# Fitting a minibinder to bacterial ribosomal protein bL17

A surface that mixes hydrocarbon with charge poses a double problem: a binder must cover the nonpolar side chains while leaving the charged ones either water or a partner. This site on bL17, a protein of the bacterial large ribosomal subunit, is such a surface, with leucines and alanines lying among acidic and basic residues.

Target sequence: MRHSRRVPLLGRPADQRKAMLRSLTTQLLQHGQITTTKARARAVRSEAERMITLAKEGTLPARRQALGYLYDKKLVHALFADVPTRYATRNSGYTRIRRTLPRRGDNSEMAVIELVD

Starting design, an 88-residue minibinder: DEDEEDARAILRQYGLDEARRREFAARLQELERALDAGASDDEVLARFVEIARELGMGLPMAAYLYRRAASREGLRRAIARLRRILRQ

Here is the predicted structure of the unmutated complex.
């Protein structure tokens, strides 16, 4: 447990994956769409929809959770200002994933994940 | 510059027709006048969110302005930039 926190702290695959997901989720909400691998798009979808659900809830604890996850505090303020009205009548399906051309050199399946308006 | 490129990309993503572009520009001019008349930054931001939603634009448009509203001058510059792009 404590011994697994050796130097460097961010050298472990699970920590790197968490940081990548937080970054991709922040970028999706900032820009409305991102291109990534299909596997990453599915993971980002789960996190982005969780952030949107928190903004619909709108409570202080929900805001604290969003502030602890997303890297952009101003984005969180925008999210909580916009989402309750924008998605008032929608209960799911806030994102859409579509396929795109494979990334060169590794045959990874690429996808675009985007916010539904 | 990056701010202009970001604004253009967001506006291109939503593809407003000419009537909606004119309406957006007019609503943005009203916001500039409200700033000049002493409206708070928070009031202007709230009105911007409503305008963006009414015109069918998503969270990225709201976020664009929030991220540039660290100062009143930043807010004013961001609104003016959007107006310039819409008039092109």
């Amino acid at each position: 447990m404590r011994h697994s926190r050796r130097v460097p702290l961010l050298g472990r695959p699970a920590d790197q994956r968490k940081a990548m997901l937080r970054s991709l989720t922040t970028q999706l909400l900032q820009h409305g769409q991102i291109t990534t691998t299909k596997a990453r798009a599915r993971a980002v979808r789960s996190e982005a929809e969780r952030m949107i659900t928190l903004a619909k809830e709108g409570t202080l604890p929900a805001r604290r959770q969003a502030l602890g996850y997303l890297y952009d505090k101003k984005l969180v303020h925008a999210l909580f200002a916009d989402v309750p009205t924008r998605y008032a009548t929608r209960n799911s399906g806030y994102t859409r994933i579509r396929r795109t051309l494979p990334r060169r050199g590794d045959n990874s399946e690429m996808a675009v994940i985007e916010l539904v308006d | 510059d990056e701010d202009e490129e970001d604004a253009r990309a967001i506006l291109r993503q939503y593809g407003l027709d000419e009537a909606r572009r004119r309406e957006f520009a007019a609503r943005l001019q009203e916001l500039e006048r409200a700033l000049d008349a002493g409206a708070s930054d928070d009031e202007v931001l709230a009105r911007f969110v409503e305008i963006a939603r009414e015109l069918g634009m998503g969270l990225p448009m709201a976020a664009y302005l929030y991220r540039r509203a660290a100062s009143r001058e930043g807010l004013r510059r961001a609104i003016a930039r959007l107006r310039r792009i819409l008039r092109q």

All structures and binding effects described here were predicted by computation, and none was measured in an experiment. Each mutant was compared with the baseline, meaning the best design up to that point.

In the starting model, the binder's fourth helix laid Leu59, Pro60, Tyr66 and Arg67 against the target. Val49 and Arg53 on its third helix, and Met57 in the connecting loop, extended the interface.

## The first helix and the loops

The first mutant combined Y14L and G58L, and it ranked far worse than the start. Binder Tyr14 had grazed target Asp117, while Gly58, in the loop, lay close to target Asp82, Arg86 and Asp117. The mutant could not be placed reliably. Leucine may have crowded the loop or distorted a turn that needed glycine, but the loss of the tyrosine ring could also have been responsible.

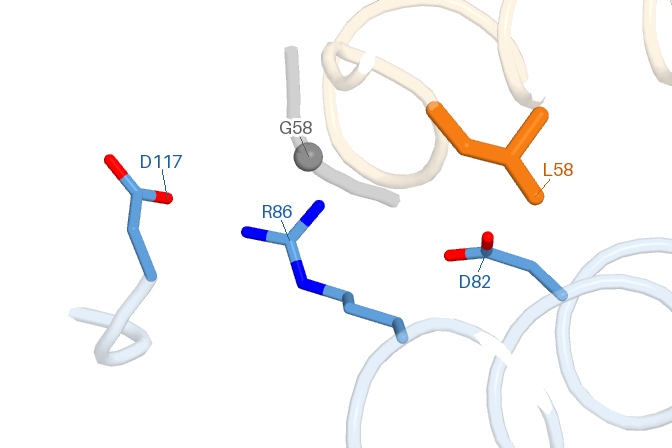
G58L is shown near target Asp82, Arg86 and Asp117, with the old residue in gray, the new side chain in orange and target residues in blue. Each close-up shows one of several predicted models, with close polar atoms joined by dashes; only those that persist from model to model count as bonds in the text.

Q13N, in the first helix, underperformed in silico. Gln13 had made glancing contact with target His31 and Gly32, and the mutant's position was uncertain. Asparagine keeps the amide but is one carbon shorter, so reach may have mattered.

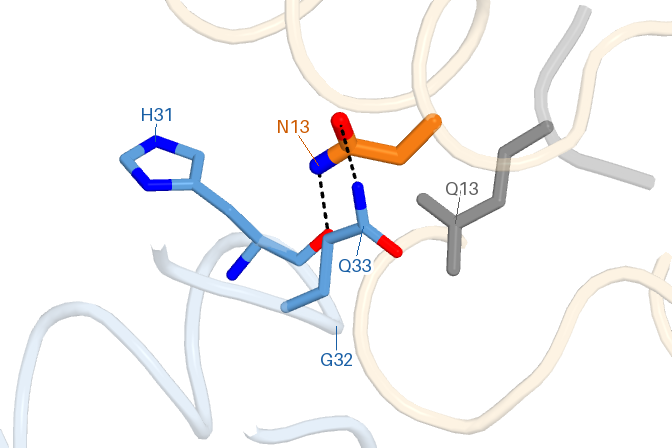
Q13N is shown beside target His31, Gly32 and Gln33.

A70D came out ahead in the prediction and became the baseline. This loop residue only brushed target Lys74, both before and after the swap. A carboxylate near a lysine could provide attraction without close packing, although no salt bridge appeared at this stage.

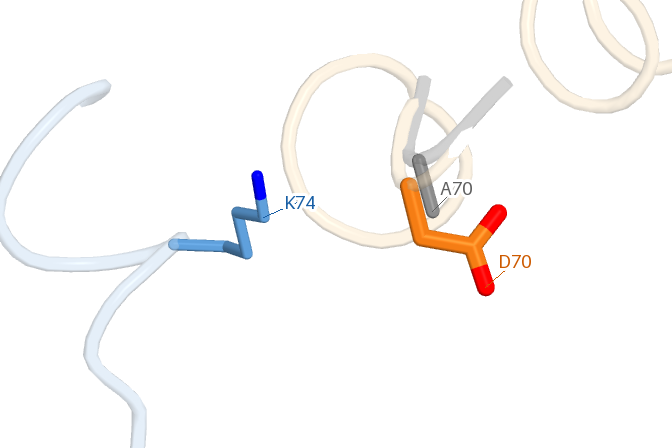
A70D is shown with target Lys74.

## Along the target's helical face

Y66E was strongly disfavored by the calculation. Binder Tyr66 had rested on target His77, Ala78 and Ala81, and with glutamate no dependable arrangement emerged. Alanines offer a low, nonpolar surface that a ring can cover, and a flexible, charged side chain was probably a poor substitute.

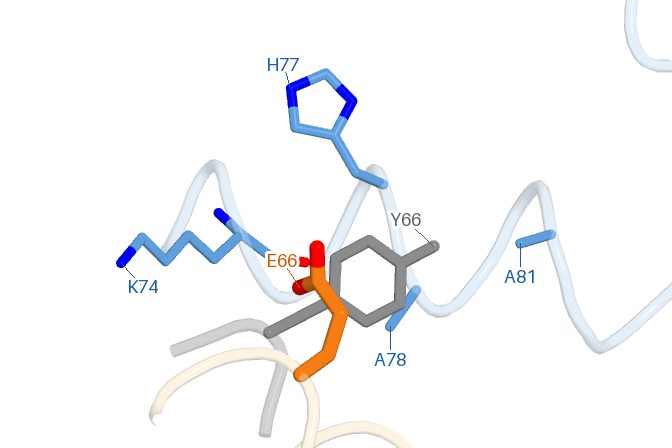
Y66E is shown against target Lys74, His77, Ala78 and Ala81.

With R53T and M57E together, predicted binding was much weaker. Binder Arg53 had leaned on target Thr85, and the backbone of Met57 had hydrogen-bonded to target Arg86. The new complex was too uncertain to interpret. Threonine may have been too short, or glutamate may have unsettled the loop, but the effects could not be separated.

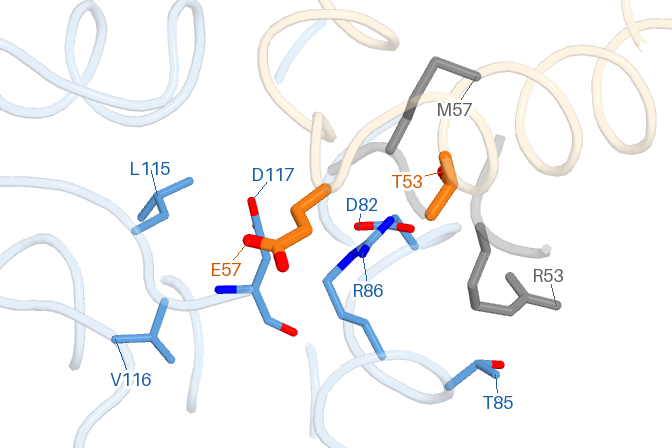
R53T and M57E are overlaid on the earlier design's pose, near target Asp82, Thr85, Arg86 and Asp117.

The pair Y66W and R67E fell far behind in the prediction. In the baseline, Tyr66 covered its alanine-rich patch, while Arg67 touched target Gln30 and Lys74 and formed a salt bridge with Asp72. The mutant had no trustworthy placement. Glutamate could have repelled Asp72, and tryptophan could have been too bulky, with neither swap tested alone.

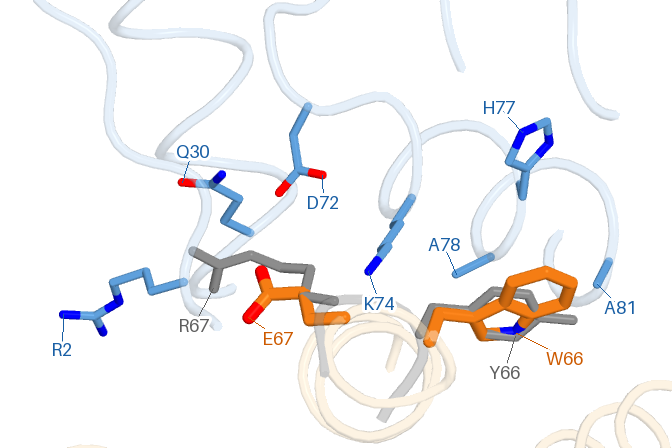
Y66W and R67E are shown with target residues including Gln30, Asp72, Lys74, His77, Ala78 and Ala81.

A62V outperformed the baseline in silico and was carried forward with A70D. Ala62, on the fourth helix, had scarcely reached target Ala78, whereas valine settled against both Ala78 and Asp82. Its extra methyl groups plausibly filled a small gap between the helices.

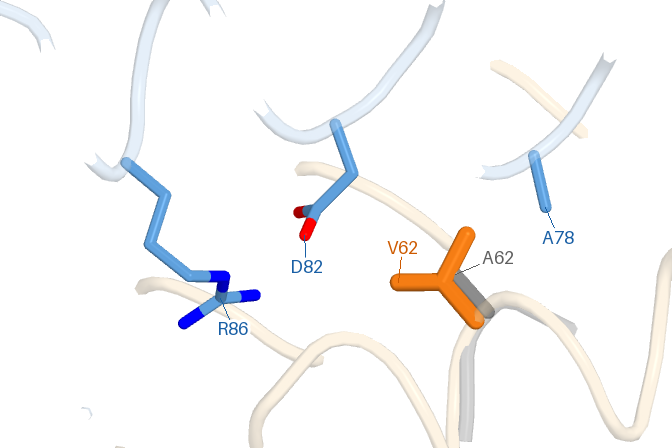
A62V is shown facing target Ala78, Asp82 and Arg86.

## The leucine-lined pocket and the charged rim

A mutant carrying L59W and Y66F ranked far worse. Binder Leu59 had nestled among target Leu29, Ala78, Leu79, Asp82 and Leu115. Tryptophan kept most of these neighbors, reached Leu75 and Arg86, and hydrogen-bonded to the backbone of Leu29, but binder Val62 lost its contact with target Ala78. Phe66 retained the tyrosine's partners. The large indole may have wedged the helices apart, although a cost from removing the tyrosine hydroxyl could not be excluded.

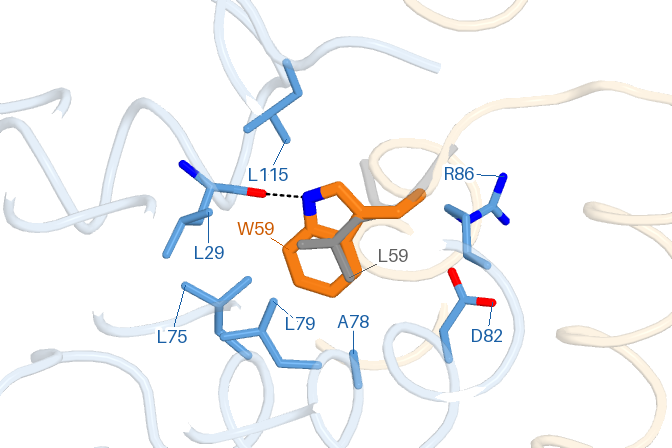
L59W is shown among target Leu29, Leu75, Ala78, Leu79, Asp82, Arg86 and Leu115.

L59D made predicted binding far weaker. Leucine's fit in the pocket gave way to a complex with no well-defined geometry. Aspartate would have had to shed water to sit among the target's leucines, next to the like charge of Asp82, which was probably too costly.

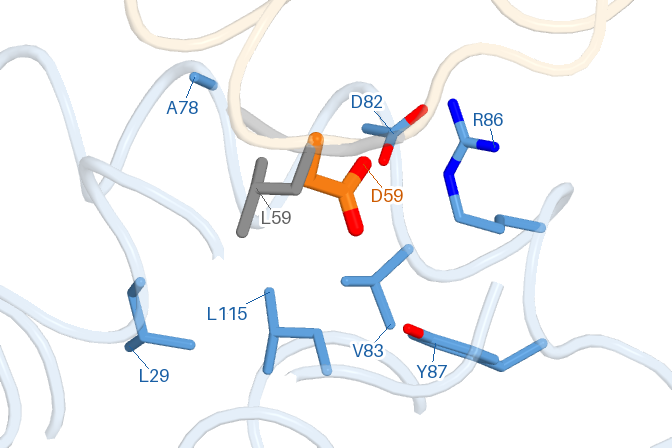
L59D is overlaid on the earlier design's pose, amid target residues including Leu29, Ala78, Asp82 and Leu115.

R67S ranked about level with the baseline and was not kept. Serine gave up the salt bridge to target Asp72 and the contact with Gln30, merely skimming Asp72 and Lys74. The bridge therefore seemed to contribute little, as often happens where water competes for charged groups.

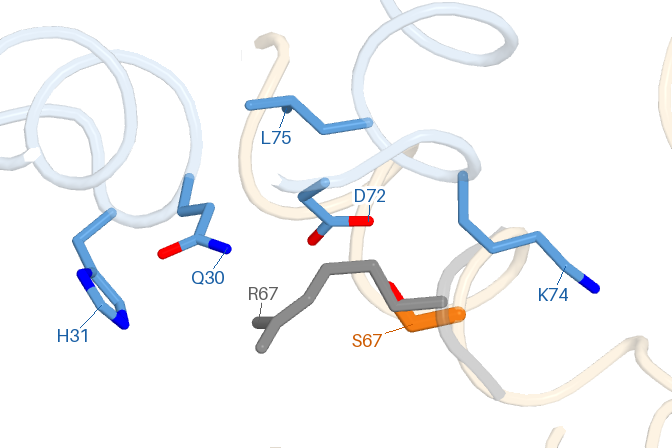
R67S is shown near target Gln30, His31, Asp72, Lys74 and Leu75.

L59Y underperformed by a wide margin in silico. Tyrosine kept leucine's nonpolar partners and added a hydrogen bond to the backbone of target Leu75, but it no longer touched Asp82. As with tryptophan, binder Val62 came away from target Ala78. This suggested that a ring here disturbed the neighboring fit by more than a hydrogen bond could repay.

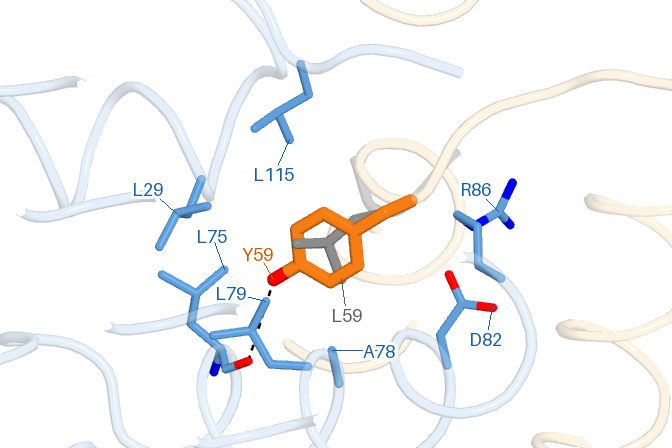
L59Y is shown among target Leu29, Leu75, Ala78, Leu79, Asp82, Arg86 and Leu115.

## Around target His31 and the flanking contacts

D6L left predicted binding essentially unchanged, so the baseline stood. Asp6, in the binder's first helix, had lacked a consistent partner, and leucine only just reached target His31. Trading charge for hydrocarbon apparently achieved little with so slight a contact.

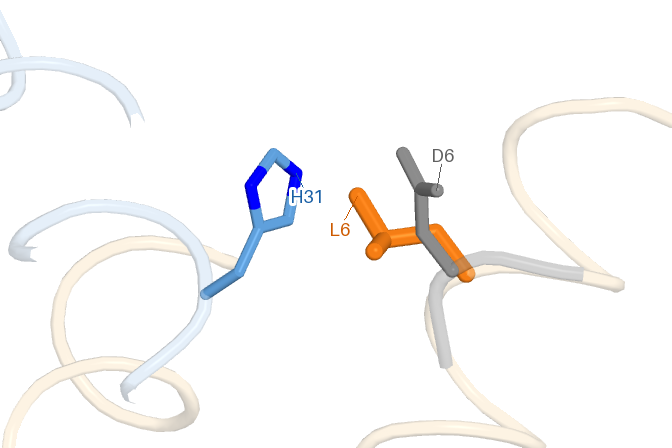
D6L is shown next to target His31.

The mutant with D6E and M57V ranked far better, and both swaps joined the baseline. Glu6, one carbon longer than aspartate, lay against target His31 and hydrogen-bonded to it. Val57 preserved the backbone hydrogen bond to target Arg86.

Elsewhere, binder Tyr14 gained contact with target Asp117, and binder Pro60 with target Leu115, while Leu59 drew away from target Leu29, Ala78 and Leu115. The binder thus seemed to have shifted its seating. The new hydrogen bond was a tempting explanation, but valine could also have reshaped the loop, so the credit belonged to the pair.

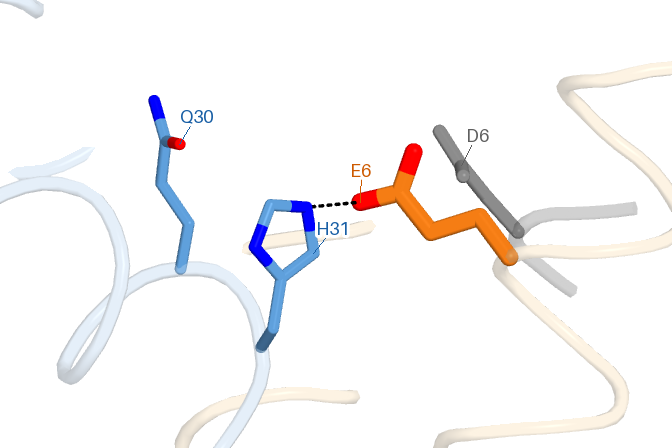
D6E is shown with target Gln30 and His31.

P60N was disfavored by the calculation. Pro60, near the start of the fourth helix, had rested against target His31, Gly32 and Leu115. Asparagine hydrogen-bonded to the His31 backbone but let go of Leu115. The binder's first helix also lost the packing of Glu6 against His31, the hydrogen bond from Gln13 to that residue's backbone, and the contact of Tyr14 with target Asp117. These losses probably outweighed the local gain.

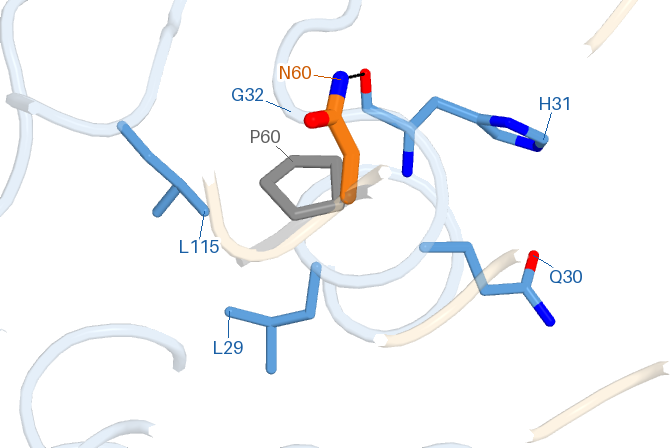
P60N is shown beside target Leu29, Gln30, His31, Gly32 and Leu115.

R67H came out roughly even in the prediction and was not adopted. Histidine replaced the salt bridge to target Asp72 with a hydrogen bond and stayed against Lys74. Binder Leu59 recovered its earlier pocket contacts, while Glu6 parted from target His31 and Tyr14 from target Asp117. The changes may have offset one another.

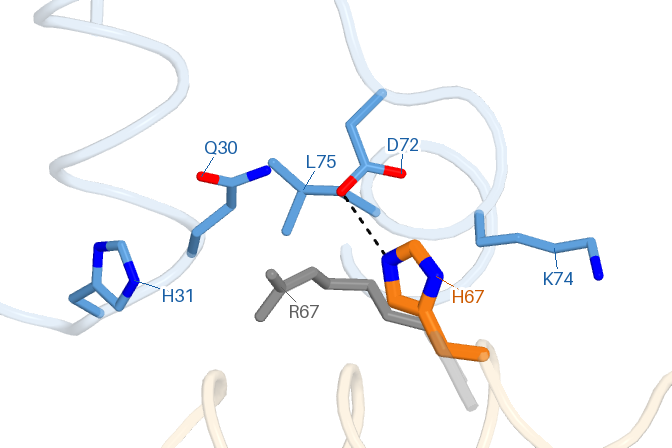
R67H is shown near target Gln30, His31, Asp72, Lys74 and Leu75.

The calculation neither favored nor disfavored P60S, and proline stayed. Serine kept contact with target His31 and exchanged proline's other packing for hydrogen bonds to the backbones of Leu29 and Gly32. Binder Leu59 gained contacts with target Val83 and Leu115, plus a backbone hydrogen bond to Asp117, while Tyr14 lost target Asp117 and Val62 lost target Ala78. Unlike asparagine, serine spared the first helix's hold on His31, which may explain why it was tolerated.

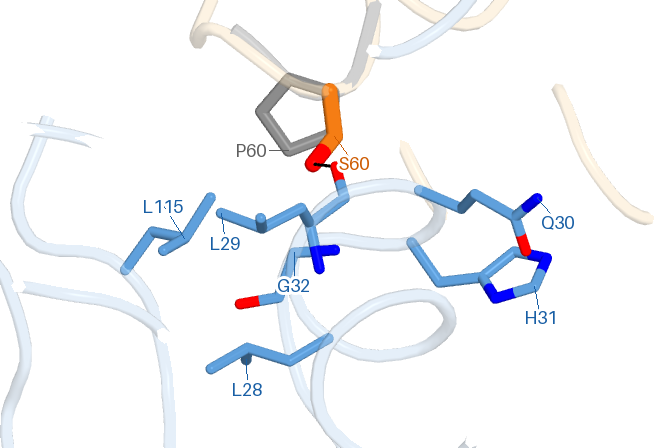
P60S is shown with target Leu28, Leu29, Gln30, His31, Gly32 and Leu115.

R53W, on the third helix, ranked worse. Tryptophan touched target Thr85, as arginine had, and also reached Arg86. Binder Leu59 regained target Ala78, while Tyr14 lost target Asp117. The contacts did not clearly explain the result, since the same loss had occurred in mutants that ranked level.

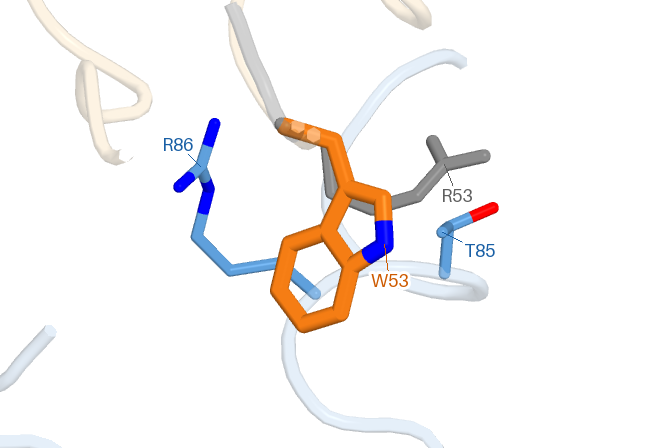
R53W is shown against target Thr85 and Arg86.

## The whole interface

The best design carried D6E, M57V, A62V and A70D, and it ranked far better than the start. Its interface was predicted with confidence and included a salt bridge between binder Asp70 and target Lys74.

Final sequence: DEDEEEARAILRQYGLDEARRREFAARLQELERALDAGASDDEVLARFVEIARELGVGLPMVAYLYRRADSREGLRRAIARLRRILRQ

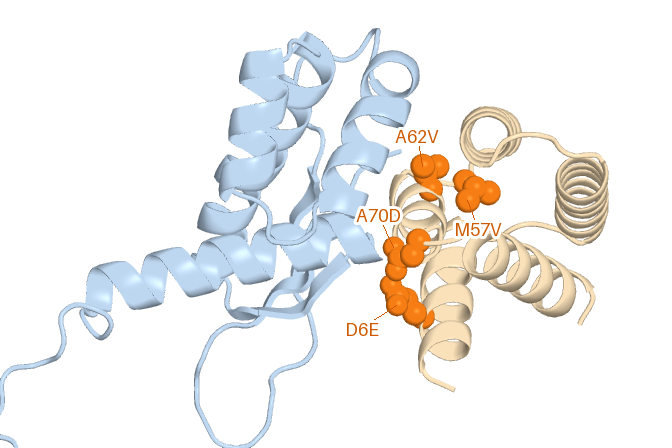
The final complex is shown with the target in pale blue, the binder in pale orange and the side chains that differ from the start as orange spheres.

The predictions favored a nonpolar center of well-matched size on the binder's fourth helix: leucine at 59 beside target Leu79, valine at 62 against Ala78 and Asp82, and tyrosine at 66 over His77 and Ala78. They disfavored an acid at 59 or 66 and a large ring at 59. Other rings at 66 were tried only alongside another swap, so their merit remained open.

Around that center, the calculation favored aspartate at 70 near target Lys74, and glutamate at 6, reaching target His31, in combination with valine at 57. It preferred glutamine to asparagine at 13, arginine to tryptophan at 53, and proline or serine to asparagine at 60. Position 67 accepted arginine, histidine or serine, while binder Tyr14 and Gly58 were safest left alone, on the evidence of a joint swap. Above all, the predictions argued against adding bulk or a hydrogen bond at the expense of neighboring contacts.